The target is Stage V sporulation protein S from Clostridia, possibly just one domain of it.

Target sequence: MEVLKVSSKTDVRRLGRALYHALKENGGEAVLQAMGAGAISQAVKGVAVARGLAAPEGADLKVVPGLTRVTVDGAERKAMQLRVFWR

Starting nanobody, numbered sequentially along the chain rather than by an antibody scheme: QVQLVESGGGLVQAGDSLRLACAASGITSSIDIMGWFRQAPGKEREYIARILVEFKLAYYADSVKGRYTISRDNAKNTAYLQMNSLKPEDTANYYCAAIDFSYSSTKSSSYKYWGQGTQVTVSS

Predicted structure:
């Protein structure tokens, strides 16, 4: 499963549209990864946009948050992973 | 107001590779998806592949999976289609297309902007 890496500068509408397509192509599941409060905000807003796109199809989205450790430029950092489910 | 220009078509032999390019210009901020379609004589336009501008997520029709790769240079607003192990049945006019969003992004009727097409002919 491909992890979609979100930054604090990620456009929320584009993110929501991309998430919608990833969910449709990956059997109703996708993962967003965000480091820091700004990126996490954009990730959650992106889920809300994707939820709006899914609603006319009679679907809703569920999110399970988790923390993980990633290595960025040789340093260990904590990242939020949002596992998103099409229901 | 988006213009798409394809290039890279030509005549090749079975087993060869070819790379197509699609350069987008105009108000390209309104594009979230770029796709490739092909049309052989007497057939309907067939979905081949698409790439999302965000995250460069690439998706493929089953008929070309494993042989074709779509990619994008976001700085140049250009999508590429690398075609490997070409077969005579890949002979077609190849069209680049683009949209901001559609629920049915594998259907040609969903795409707003189209290029002129570039011919690919694969001889046996």
């Amino acid at each position: 499963m491909e992890v979609l890496k979100v930054s604090s500068k990620t456009d929320v509408r584009r993110l929501g549209r991309a998430l919608y397509h990833a969910l449709k192509e990956n059997g109703g599941e996708a993962v967003l990864q965000a480091m820091g409060a700004g990126a996490i905000s954009q990730a959650v807003k992106g889920v809300a946009v994707a939820r709006g796109l899914a609603a006319p199809e009679g679907a809703d989205l569920k999110v399970v948050p988790g923390l993980t450790r990633v290595t960025v430029d040789g340093a260990e950092r904590k990242a939020m992973q949002l596992r998103v489910f099409w229901r | 107001q988006v213009q798409l220009v394809e290039s890279g078509g030509g005549l090749v032999q079975a087993g060869d590779s070819l790379r197509l390019a699609c350069a987008a210009s105009g108000i390209t901020s309104s594009i979230d998806i770029m796709g490739w379609f092909r049309q052989a004589p007497g057939k309907e336009r067939e979905y081949i592949a698409r790439i999302l501008v965000e995250f460069k997520l690439a998706y493929y029709a089953d008929s070309v999976k494993g042989r074709y790769t779509i990619s994008r240079d976001n700085a140049k607003n250009t999508a590429y289609l690398q075609m490997n192990s070409l077969k005579p049945e890949d002979t077609a006019n190849y069209y680049c297309a683009a949209i901001d969003f559609s629920y049915s992004s594998t259907k040609s009727s969903s795409y707003k902007y189209w290029g002129q097409g570039t011919q690919v002919t694969v001889s046996s």

All structures and binding effects here come from computer modelling, not from measurement.

## Step 1: F55Q

If F55Q is made, the binder is predicted to bind the target far worse. In the starting sequence, which is our working design, F55 sits in CDR2 and rests against the target's L4, L15 and A18. With glutamine there, the model finds no convincing way to dock the two proteins. Those three target side chains are all hydrophobic, so a polar amide is probably a poor substitute for a ring that can cover them. F55 stays.

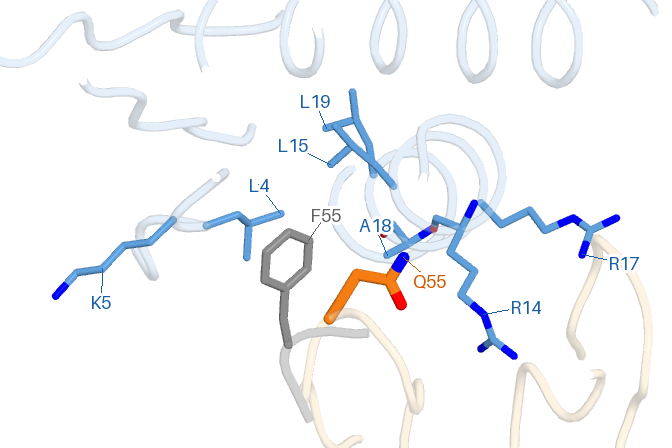
F55Q, laid onto the earlier design's pose near the target's L4, L15 and A18, with the old side chain gray, the new one orange and target residues blue. These views use one predicted model apiece and draw its polar contacts as dashes; the description keeps to bonds found in a majority of the models.

## Step 2: Y103E

Against this target, Y103E is computed to be strongly unfavorable. The binder's Y103, in CDR3, lies against the target's Y20, L53 and E57 and forms a hydrogen bond to the backbone of L53. The mutant has no reliable modelled pose. Glutamate gives up the ring and would bring a negative charge close to E57, and either could contribute to the loss. We keep the tyrosine.

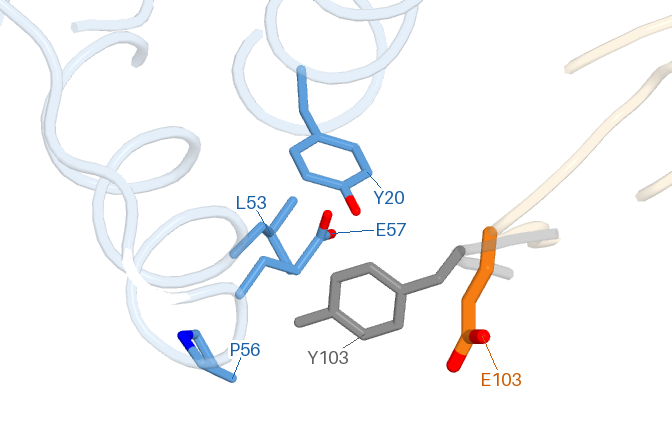
Y103E beside the target's Y20, L53, P56 and E57.

## Step 3: S29Y and Y103D

Compared with the working design, S29Y plus Y103D gives much weaker predicted binding. The binder's S29, in CDR1, has a backbone hydrogen bond to the target's R14, while Y103 covers the patch around the target's Y20 and L53. The double mutant cannot be placed with confidence. Aspartate at 103 plausibly has the same drawbacks as glutamate, but the two mutations arrive together, so we can't tell what S29Y does. Neither is kept.

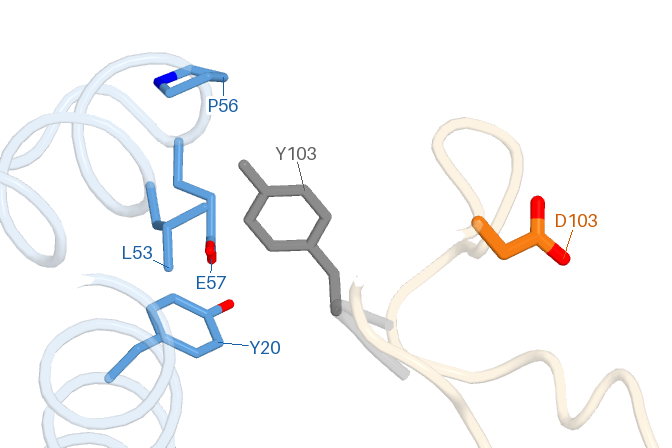
Y103D, laid onto the earlier design's pose, with the target's Y20, L53, P56 and E57.

## Step 4: L52S

L52S raises a flag for a possible large loss of predicted affinity. The binder's L52, in CDR2, sits against A18 and H21 on a target helix, and with serine the docking becomes uncertain. Serine is small and polar, so it likely leaves bare a surface that leucine covers. The working design is unchanged.

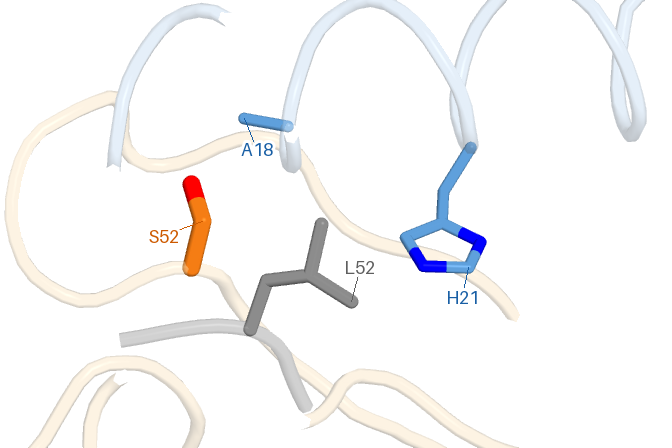
L52S next to the target's A18 and H21.

## Step 5: F101Y

The F101Y variant falls far short of the working design in the predictions. The binder's F101, in CDR3, nestles among the target's R17, Y20, H21 and L53. Tyrosine adds only a hydroxyl, yet no trustworthy pose emerges. One possibility is that the hydroxyl at the ring's tip has neither room nor a hydrogen-bonding partner there. The mutation is dropped.

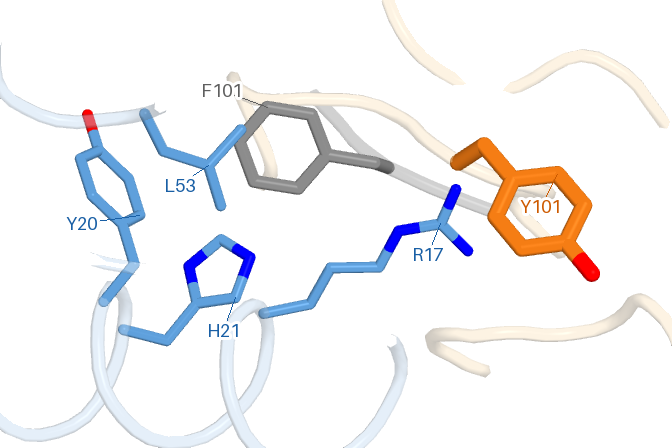
F101Y, laid onto the earlier design's pose, among the target's R17, Y20, H21 and L53.

## Step 6: Y103F

With Y103F, the binder is expected to hold the target far less well. Phenylalanine keeps the ring that lies against the target's Y20 and L53, but the model no longer settles on a binding mode. The only thing removed is the hydroxyl, which suggests that the hydrogen bond to the L53 backbone matters and that a ring alone is not enough. Y103 remains.

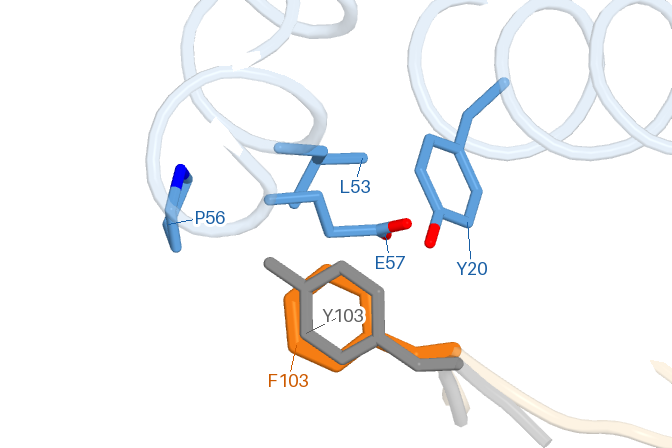
Y103F with the target's Y20, L53, P56 and E57.

## Step 7: I31F and L57R

The pairing of I31F and L57R is modelled as highly unfavorable for binding. In the working design, I31 in CDR1 makes a backbone hydrogen bond to the target's R14, and L57 in CDR2 touches the target's L4. The mutant yields no dependable pose. Arginine would put a charge against a hydrophobic side chain, and a bulkier residue at 31 could disturb its loop, but this step cannot separate the two. Both are discarded.

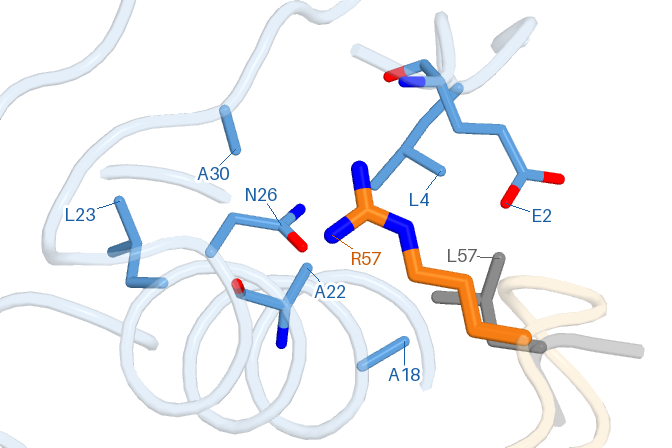
L57R, laid onto the earlier design's pose, near target residues including E2, L4, A18 and A22.

## Step 8: F101V

Next to the working design, F101V is a much weaker binder by prediction. Phenylalanine spans the target's R17, Y20, H21 and L53, whereas the valine variant has no clear docked position. Valine is hydrophobic too, but its short, branched side chain probably can't reach across all four. Together with F101Y, this hints that the site is sensitive to both size and shape. F101 stays in place.

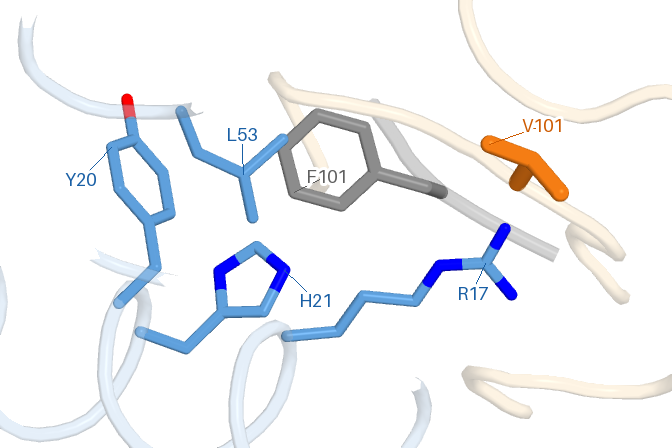
F101V, laid onto the earlier design's pose, with the target's R17, Y20, H21 and L53.

## Step 9: D100S

D100S registers as a likely neutral change for predicted affinity. The binder's D100, in CDR3, only grazes the target's R17, and serine does the same. Elsewhere, the binder's S102 gains a backbone hydrogen bond to the target's H21, while its D32 stops packing against R14 and its E54 stops packing against R14 and A18. These shifts may offset each other, and the charge at 100 seems to add little. We carry on with D100.

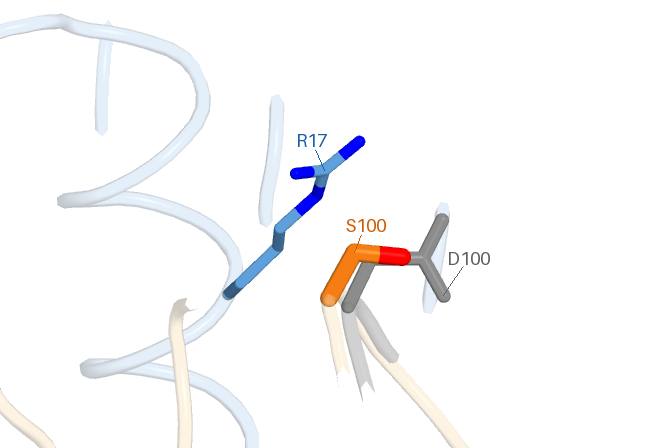
D100S near the target's R17.

## Step 10: L52F and F101W

The variant carrying L52F and F101W outperforms the working design in predicted binding. Both new side chains keep their predecessors' target partners: A18 and H21 for F52, and R17, Y20, H21 and L53 for W101. Around them, the binder's F55 picks up the target's T10, its L57 picks up A22, and its S102 forms a backbone hydrogen bond to H21. The binder's I33 loses touch with H21, and its E54 with A18.

Larger aromatic faces plausibly cover this helical surface more fully. Tryptophan also adds its bulk as a fused ring, without the hydroxyl that tyrosine projects from its tip. Neither mutation is tested alone, so the credit belongs to the pair, and both enter the working design.

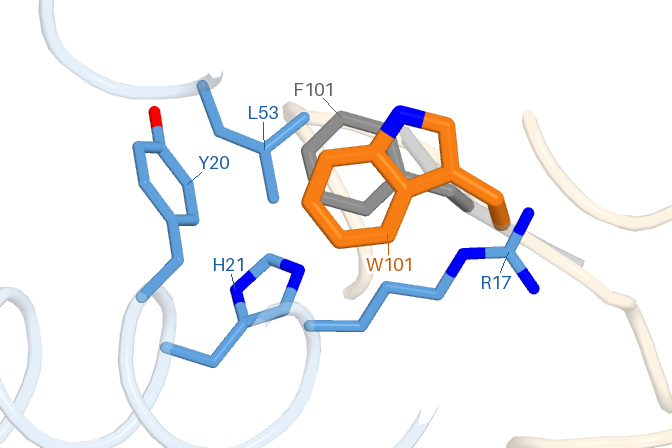
F101W among the target's R17, Y20, H21 and L53.

## Step 11: D100F

If D100F is added, the binder should bind about equally well, according to the model. Where aspartate just brushes the target's R17, phenylalanine lies properly against it. However, the binder's S29 loses its backbone hydrogen bond to the target's R14, and its L57 loses contact with A22. A new contact need not be a net gain. With serine and phenylalanine both neutral, position 100 looks tolerant, and it remains aspartate.

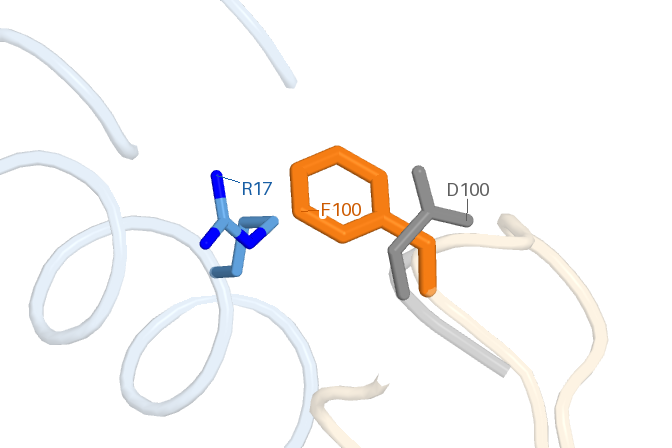
D100F beside the target's R17.

## Step 12: R50I

For this target, R50I comes out as very unfavorable in the predictions. The binder's R50, in CDR2, forms a salt bridge with the target's E25, and the isoleucine variant cannot be docked reliably. Isoleucine is shorter and uncharged, so it has no way to pair with glutamate. The salt bridge is probably one of the anchors of the interface, and R50 is retained.

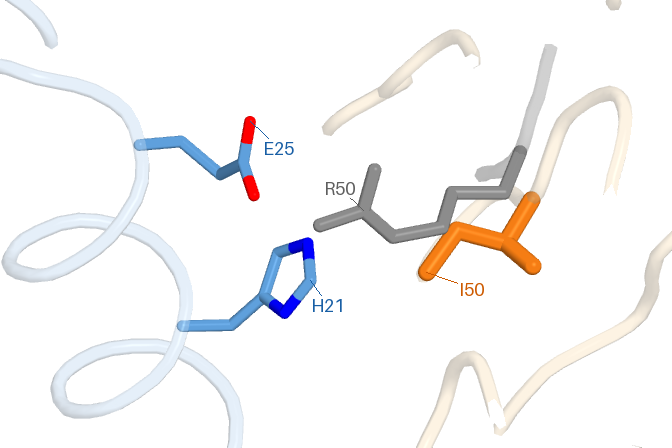
R50I with the target's H21 and E25.

## Step 13: E54D

Set against the working design, E54D gives stronger predicted binding. The binder's E54, in CDR2, is by now only in glancing contact with the target's R14, whereas D54 forms a salt bridge with it. The charge is the same and the side chain is one carbon shorter, which apparently puts the carboxylate in a better place to meet the arginine. D54 joins the working design.

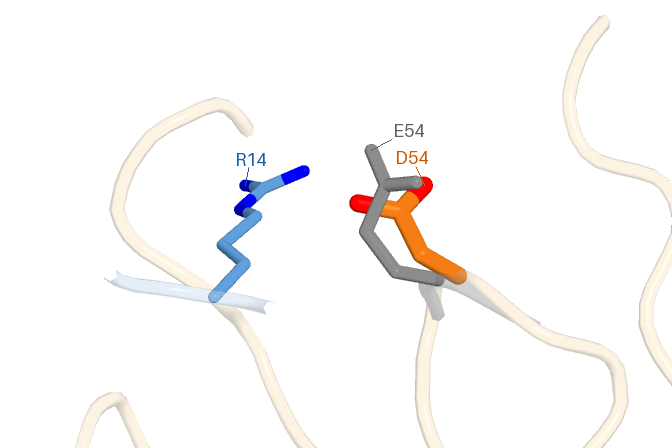
E54D next to the target's R14.

## Step 14: D32E

D32E is flagged for a possible gain in predicted affinity. The binder's D32, in CDR1, leans on the target's R14 and makes salt bridges with both R14 and R17. E32 still leans on R14 but bridges only to R17, so the contacts alone don't explain the improvement. With the binder's D54 already pairing with R14, the longer side chain may simply meet R17 at a more comfortable angle. E32 is carried forward.

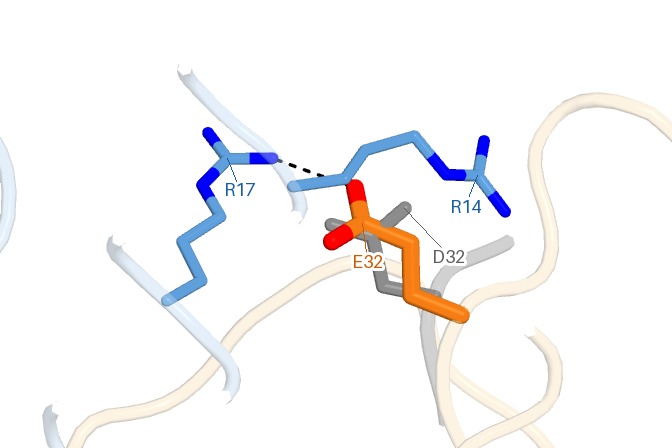
D32E with the target's R14 and R17.

## Step 15: I99V and Y103P

Together, I99V and Y103P underperform the working design in modelled binding. Binder position 99, in CDR3, has no lasting contact with the target as either isoleucine or valine. At 103, proline still touches the target's Y20 but gives up both the packing and the hydrogen bond with L53. The binder's S105 also loses a hydrogen bond to the target's H21. These losses point toward Y103P, although I99V could affect the loop indirectly. Neither is adopted.

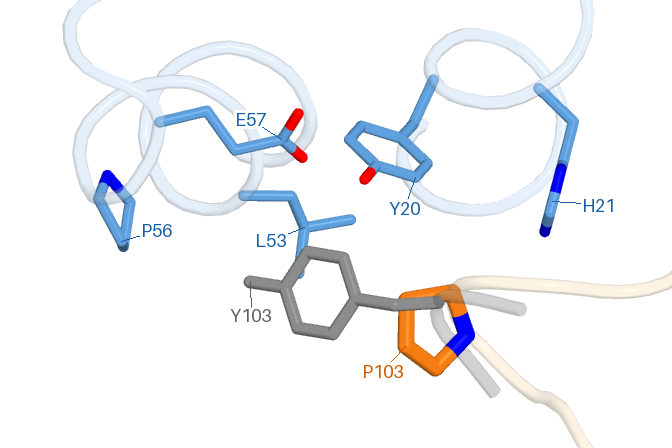
Y103P near the target's Y20, H21, L53, P56 and E57.

## Step 16: Y103S

If Y103S is made, predicted binding becomes far worse. Serine loses all of tyrosine's contacts with the target's Y20 and L53, and instead makes a backbone hydrogen bond to R17. The binder's E32 gains packing against R17, while its S105 loses the hydrogen bond to H21. Serine has a hydroxyl, but presumably lacks the reach to deliver it to L53, and it has no ring to lay against Y20. The tyrosine stays.

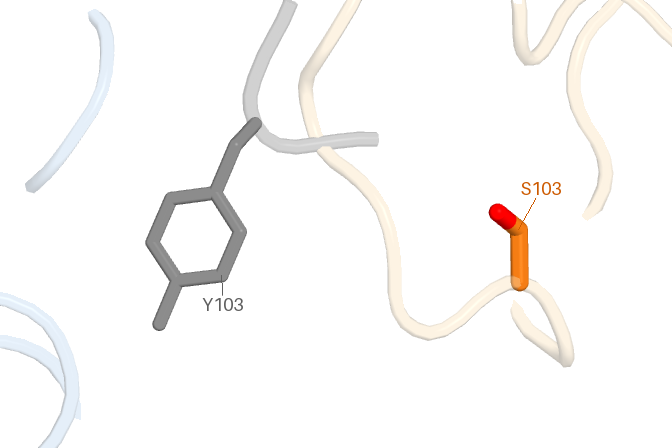
Y103S, with the old binder laid onto the new pose and no target residue close enough to be drawn.

## What the target wants

The best design is the one from step 14, carrying D32E, L52F, E54D and F101W. It is predicted to bind far better than the starting nanobody, and its interface is modelled with confidence.

Final sequence: QVQLVESGGGLVQAGDSLRLACAASGITSSIEIMGWFRQAPGKEREYIARIFVDFKLAYYADSVKGRYTISRDNAKNTAYLQMNSLKPEDTANYYCAAIDWSYSSTKSSSYKYWGQGTQVTVSS

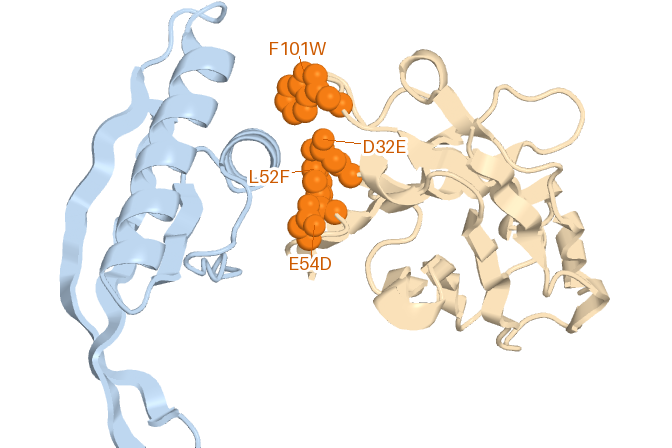
The whole final complex, with the target pale blue, the binder pale orange and the side chains that differ from the start shown as orange spheres.

The predictions favor aromatic side chains across the target's helical face. On the binder, F52 covers the target's A18 and H21, and W101 covers R17, Y20, H21 and L53, a combination tested only as a pair. The binder's F55 lies over T10, R14, L15 and A18, with L57 alongside on E2, L4 and A18. Position 103 favors tyrosine over every replacement tried, probably because it supplies both a ring for the target's Y20 and L53 and a hydroxyl that reaches the L53 backbone.

Around these rings, the predictions favor complementary charges of the right length: binder D54 for target R14, E32 for R17, and R50 for E25, which the binder's Y59 also touches. Hydrogen bonds complete the modelled interface, running from the backbone of binder S29 and I31 to R14, and from binder S102 and S105 to H21. Position 100 makes little difference with the residues tried.

The changes to avoid, by these predictions, are polar replacements such as serine at 52 or glutamine at 55, valine or tyrosine at 101, and the loss of R50 or Y103. Even a single hydroxyl, added at 101 or removed at 103, is enough to cause a large predicted loss.